A minibinder against an archaeal DUF2250 protein

The target is a DUF2250 domain-containing protein from Archaea, and the sequence used here may be just one domain of it.

Target sequence: MMKKFSNASNKINVILSVFKDGEKLTGRDISERIREKGYDVDEGNLKMFIYYHMQYQYLMKEKVNGVNKYYAV

Starting binder, 90 residues: DKEIVEDEVDDLADILESFGGSKEVKKLAKSVQKAAKKGDKASYKKAYKKLQKLYNRIKEIAKRNGSNPFLDNVLRMIKNILILLEKLIQ

Predicted structure:
Amino acid sequence: MMKKFSNASNKINVILSVFKDGEKLTGRDISERIREKGYDVDEGNLKMFIYYHMQYQYLMKEKVNGVNKYYAV
Amino acid sequence: DKEIVEDEVDDLADILESFGGSKEVKKLAKSVQKAAKKGDKASYKKAYKKLQKLYNRIKEIAKRNGSNPFLDNVLRMIKNILILLEKLIQ
Repeated sequence: MMKKFSNASNKINVILSVFKDGEKLTGRDISERIREKGYDVDEGNLKMFIYYHMQYQYLMKEKVNGVNKYYAV
Repeated sequence: DKEIVEDEVDDLADILESFGGSKEVKKLAKSVQKAAKKGDKASYKKAYKKLQKLYNRIKEIAKRNGSNPFLDNVLRMIKNILILLEKLIQ
């Protein structure tokens, strides 16, 4: 059985919940951990959601060795 | 300004990296990314033309396969970047 996000706030909280202290994660890493929690998620749609709803408020983005990674603020 | 354009193009390219519908879309996005990073006026003009091409490709995909919120948001991102580039080219 696949879980559904009940609303945007729930989706934000679930996404934030996959980060451990000080972790920097790729969009693929975030997607995989969300799936481990039982949610069906597409990586492209996830990155778009982060872009419009989470970047600069809940997550920052930086390049680490040429790869885009997110971290919780 | 130049840093904002580079960041927005990078976000667009990163989002489109996960797009499974077209290798051409991914290739165009990376080409725009390279041009925006170089950052001179000729490169911004090149990025502008490539972004217009990318916009048209996304519209073609939406026409053929049906539009969805993801594709609509990609088109919105591209339009915003084109506006920013126009200011840098002038």

The target's site has a helical stretch bearing E43, G44, N45, K47, M48, Y51 and Y52, a loop with Q55 and Y56, and strands carrying K61, K63, N68 and Y70. The binder approaches it with helix 1 (E8, D10, D11, D14, I15, S18) and helix 4 (F70, N73, R76, M77). None of these binders has been made or assayed, so every structure and binding effect is a prediction. Each mutant is built on and compared with the working design, the best so far, and substitutions always refer to the binder.

What does D11G+R76K do to the starting binder? It is predicted to bind much more weakly. D11 lies against the target's Y51, hydrogen bonds to Q55 and forms a salt bridge with K61, whereas glycine only grazes K61. K76 gives up arginine's hydrogen bond and packing with the target's Y52. The binder's D14 also loses K61, and I15 loses Y51. Both helices shed contacts, so neither substitution can be blamed alone.

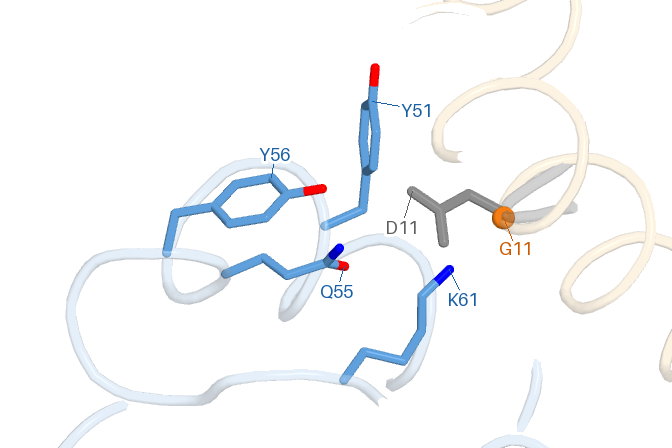
D11G near the target's Y51, Q55, Y56 and K61, with the old side chain gray, the new one orange and target residues blue. Each close-up shows one of several predicted models, with close polar atoms joined by dashes; a bond that most other predictions lack is treated as absent in the text.

How about D11S+M77I? Predicted binding is about the same, and the starting binder stays. Serine still touches the target's Y51 and hydrogen bonds to Q55 and K61, while isoleucine keeps methionine's packing on M48 and Y51 and adds Y52. The binder's D7 picks up Y56 and K61, perhaps offsetting contacts lost by D10, D14 and R76.

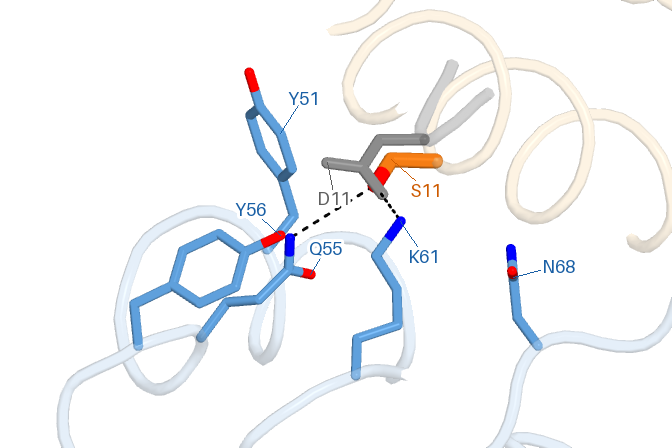
D11S with the target's Y51, Q55, Y56, K61 and N68.

And G20N+M77I? This mutant is predicted to bind more tightly and becomes the working design. Position 20 is in a loop with no steady target contact before or after, and I77 rests on the target's M48 and Y51 as methionine does. The binder's F70 and R76 even lose some packing, so the contacts do not explain the gain.

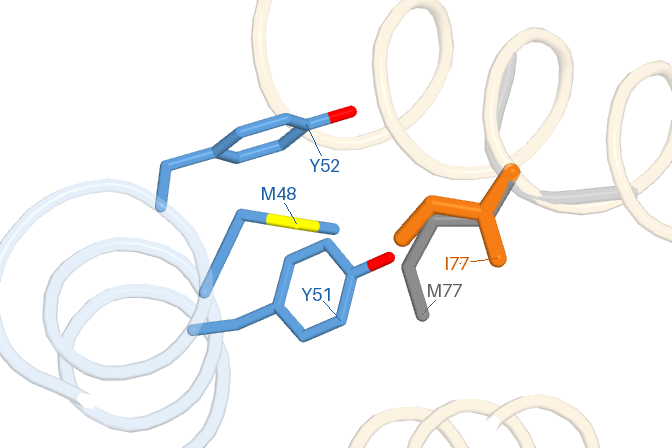
M77I with the target's M48, Y51 and Y52.

What follows from D11S+N73Q? The prediction is weaker binding. This time S11 touches the target's Y51 without bonding to Q55 or K61, and D14 loses its salt bridge to K61, although the binder's D7 gains one. Q73 keeps asparagine's packing on the target's M48 and Y52 and adds a backbone hydrogen bond with Y52. The thinner polar network around position 11 is the likelier cost.

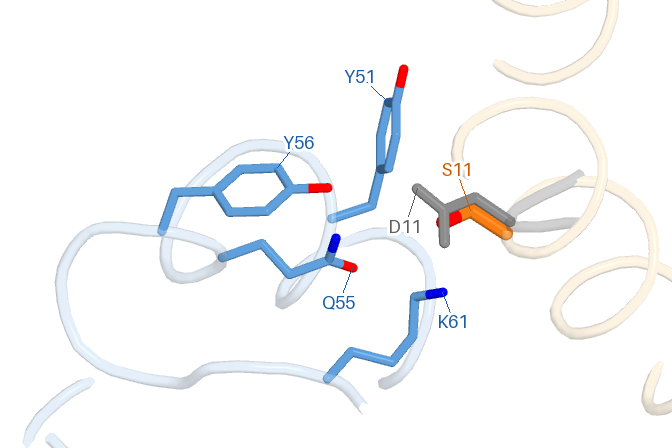
D11S with the target's Y51, Q55, Y56 and K61.

What happens with D40T+N73Q? Binding is predicted to stay much as it is, and the working design stands. Loop position 40 makes no steady target contact, and Q73 covers the target's M48 and Y52 as asparagine does. Glutamine seems tolerable here, which points further toward D11S in the previous mutant.

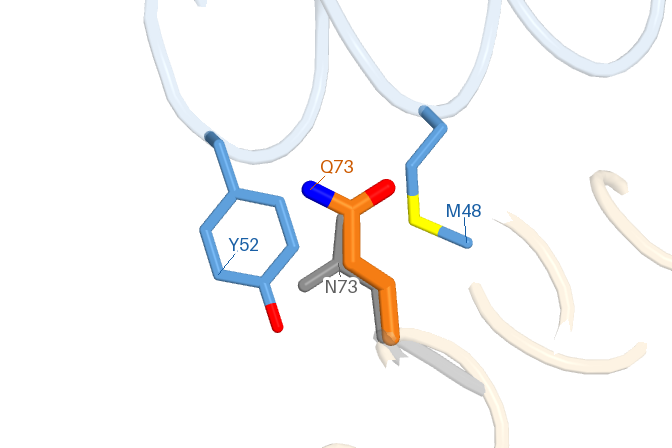
N73Q with the target's M48 and Y52.

Where does E17K+N73G lead? It is predicted to bind more weakly. Neither residue at 17 holds a steady contact. G73 makes a backbone hydrogen bond with the target's Y52 but has no side chain to cover M48 and Y52. That loss may matter, as may glycine's tendency to loosen a helix or the added positive charge near a lysine-rich site.

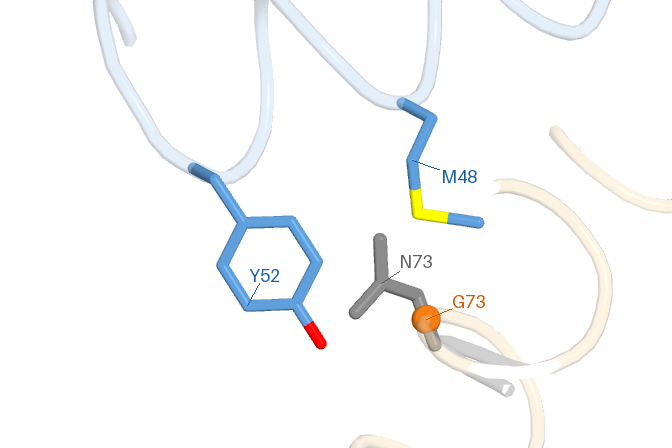
N73G with the target's M48 and Y52.

How does D10Q+R76N fare? Predicted binding is far weaker. In the working design, D10 forms a salt bridge with the target's K63 and a hydrogen bond with N68, while R76 only brushes Y52. The mutant cannot be placed reliably on the target, so its contacts are unknown. Losing the charge at 10 could contribute, as could asparagine's poor fit to helices.

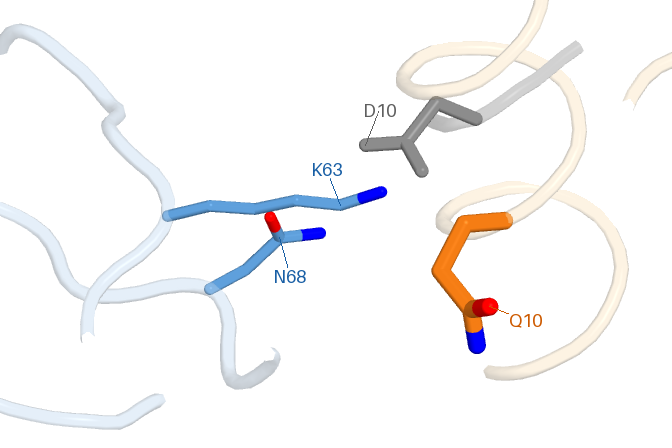
D10Q with the target's K63 and N68.

What of D14A+N73Q? This pair is predicted to bind much more weakly, with no dependable binding geometry. D14 bridges the target's K47 and K61 through its charge, packs against K47 and N68, and has a backbone hydrogen bond with K47. Alanine cannot pair with either lysine. Since N73Q appears tolerable elsewhere, the missing carboxylate is the main suspect.

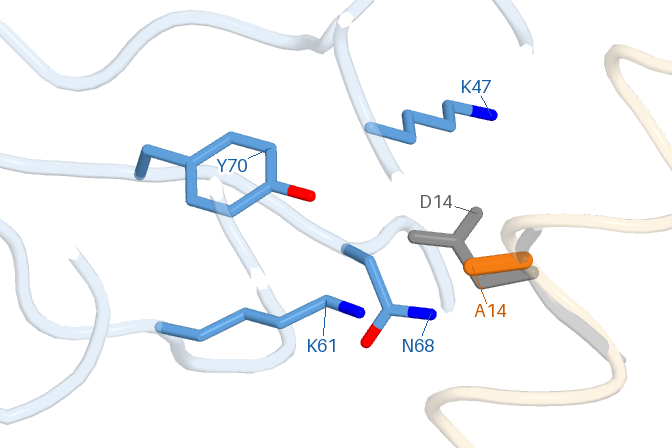
D14A, laid onto the earlier design's pose, with the target's K47, K61, N68 and Y70.

What comes of S18D+I77M? Weaker binding is predicted. S18 hydrogen bonds to the target's E43 and K47, whereas aspartate loses those bonds and sets a negative charge beside E43. The restored methionine packs against M48, Y51 and Y52, and the binder's E17 gains a salt bridge to K47. Repulsion at 18 is plausible, though undoing M77I may also cost something.

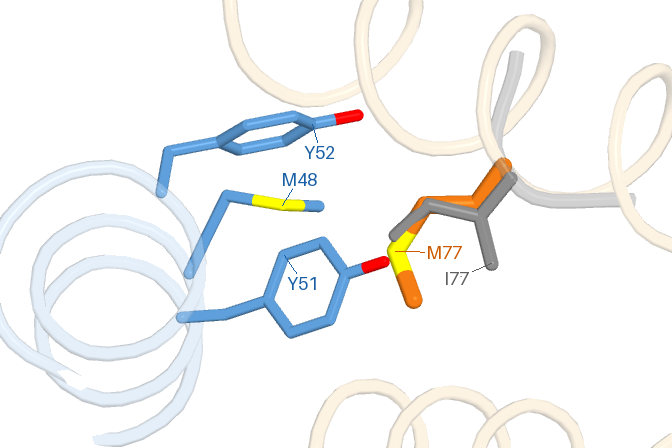
I77M with the target's M48, Y51 and Y52.

How does D11N+I77E compare? It is predicted to bind far more weakly. N11 stays against the target's Y51 and hydrogen bonds to Q55, Y56 and K61. E77 hydrogen bonds to Y51 but abandons M48, the binder's E8 loses Y51, and D10 loses its salt bridge to K63. A carboxylate probably suits this greasy patch poorly, since it is costly to strip of water.

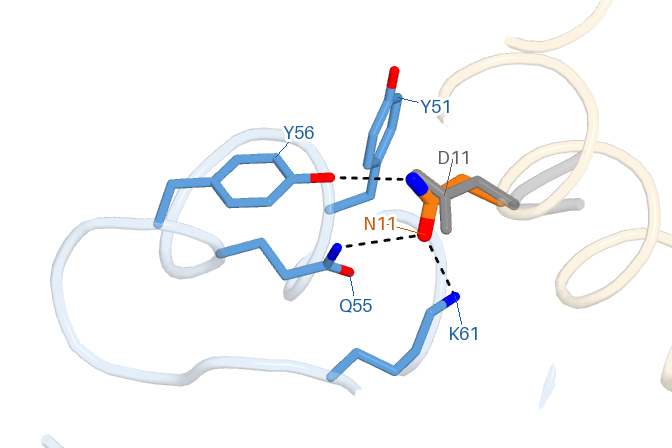
D11N with the target's Y51, Q55, Y56 and K61.

And K2E+D11N? Tighter binding is predicted, and this becomes the working design. Position 2 has no steady target contact. N11 keeps the Y51 packing and Q55 bond, trades the K61 salt bridge for a hydrogen bond, and reaches Y56. An amide can both donate and accept hydrogen bonds, which may suit this polar cluster, though K2E could share the credit. The result also makes I77E the likelier liability in the previous mutant.

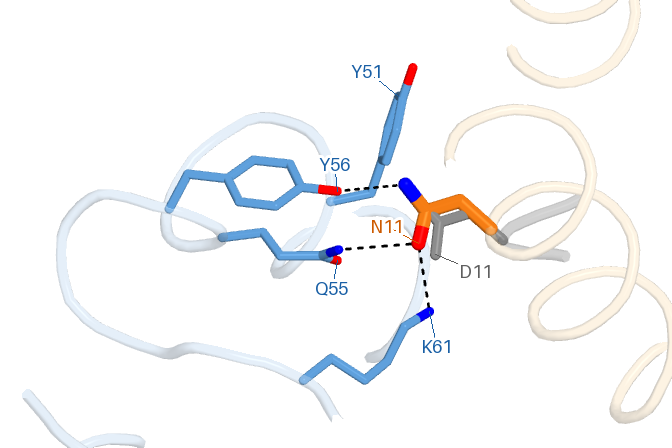
D11N beside the target's Y51, Q55, Y56 and K61.

What does E8R+F70L bring? The mutant is predicted to bind much more weakly. R8 still lies against the target's Y51 but lacks glutamate's hydrogen bond. L70 keeps M48 and touches N45 instead of G44. A flat ring may fit the surface over a glycine better than a branched chain, but the charge reversal at 8 could matter as much.

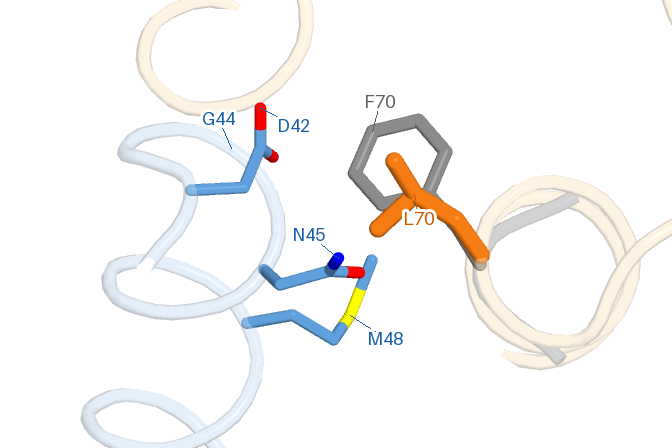
F70L with the target's D42, G44, N45 and M48.

How do things stand with Q33L+N73L? Predicted binding drops sharply, and no reliable pose emerges. Q33, on helix 2, only skims the target's K63, while N73 packs against M48 and Y52. Both substitutions replace an amide with a hydrocarbon. Position 73 may need polarity or a different shape, but the two effects cannot be separated.

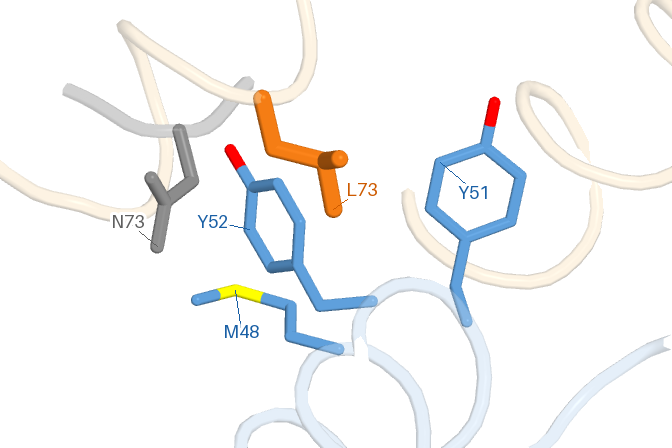
N73L with the target's M48, Y51 and Y52.

What about K37E+V74A? It is predicted to bind more tightly and takes over as the working design. Position 37, on helix 2, has no steady target contact, and A74 only grazes the target's M48, as valine does. The contacts offer no explanation. Alanine's preference for helices or the more negative overall charge might help.

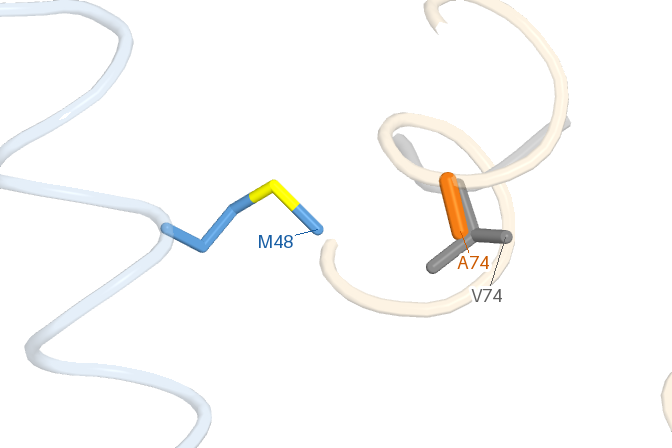
V74A with the target's M48.

What is the effect of D10T+N11L? Much weaker binding is predicted, without a trustworthy pose. By now D10 makes only glancing contact with the target's K63, whereas N11 hydrogen bonds to Q55, Y56 and K61. Leucine's side chain can make none of those bonds, a likely cost, although D10T also removes a negative charge.

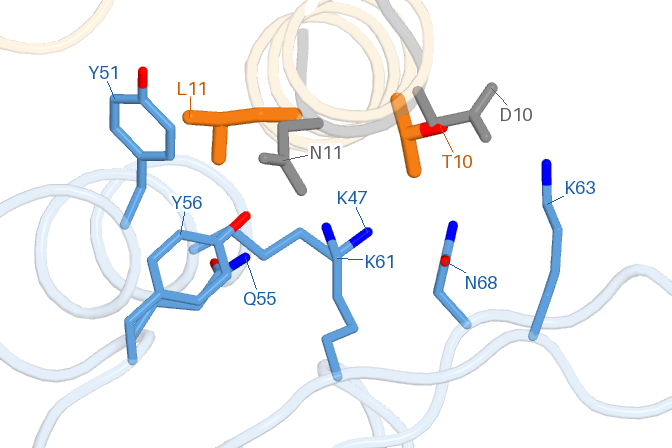
D10T+N11L, laid onto the earlier design's pose, with the target's K47, Y51, Q55, Y56, K61, K63 and N68.

And E8F+Q33W? This mutant is predicted to bind far more weakly and cannot be placed with confidence. Phenylalanine cannot repeat E8's hydrogen bond to the target's Y51, and tryptophan adds bulk where Q33 just reaches K63. Either could be responsible.

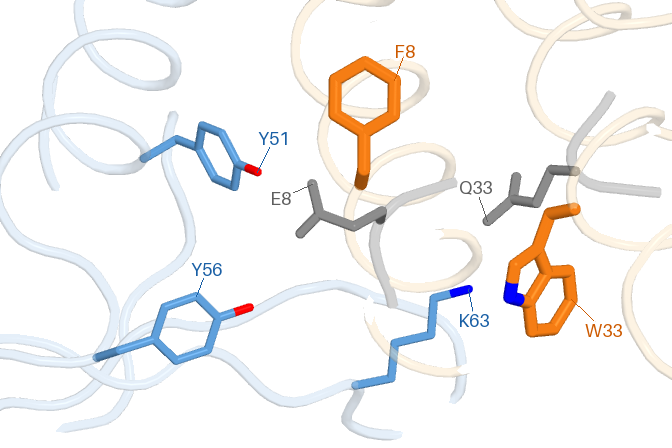
E8F+Q33W with the target's Y51, Y56 and K63.

The best design overall carries K2E+D11N+G20N+K37E+V74A+M77I. It is predicted to bind much more tightly than the starting binder, with a confidently modelled interface.

Final sequence: DEEIVEDEVDNLADILESFNGSKEVKKLAKSVQKAAEKGDKASYKKAYKKLQKLYNRIKEIAKRNGSNPFLDNALRIIKNILILLEKLIQ

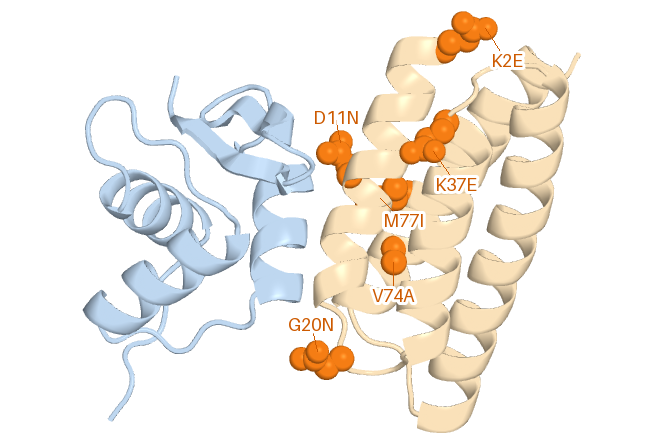
The final complex, with the target pale blue, the binder pale orange and side chains that differ from the start as orange spheres.

So what does this target want? Since every mutant pairs substitutions, single-position preferences remain inferences. On binder helix 1, the predictions favor glutamate at 8 to bond with the target's Y51, asparagine at 11 for Q55, Y56 and K61, aspartate at 14 between K47 and K61, and a small neutral hydroxyl at 18 for E43 and K47. I15, never varied, packs against K47, M48 and Y51. On helix 4, they favor phenylalanine at 70 over G44 and M48, an amide at 73 against M48 and Y52, and a hydrophobic residue, preferably isoleucine, at 77 against M48, Y51 and Y52.

The predictions disfavor glycine or leucine at 11 and 73, removing the acid at 8, 10 or 14, and placing an acid beside the target's E43 or in the hydrophobic patch facing position 77.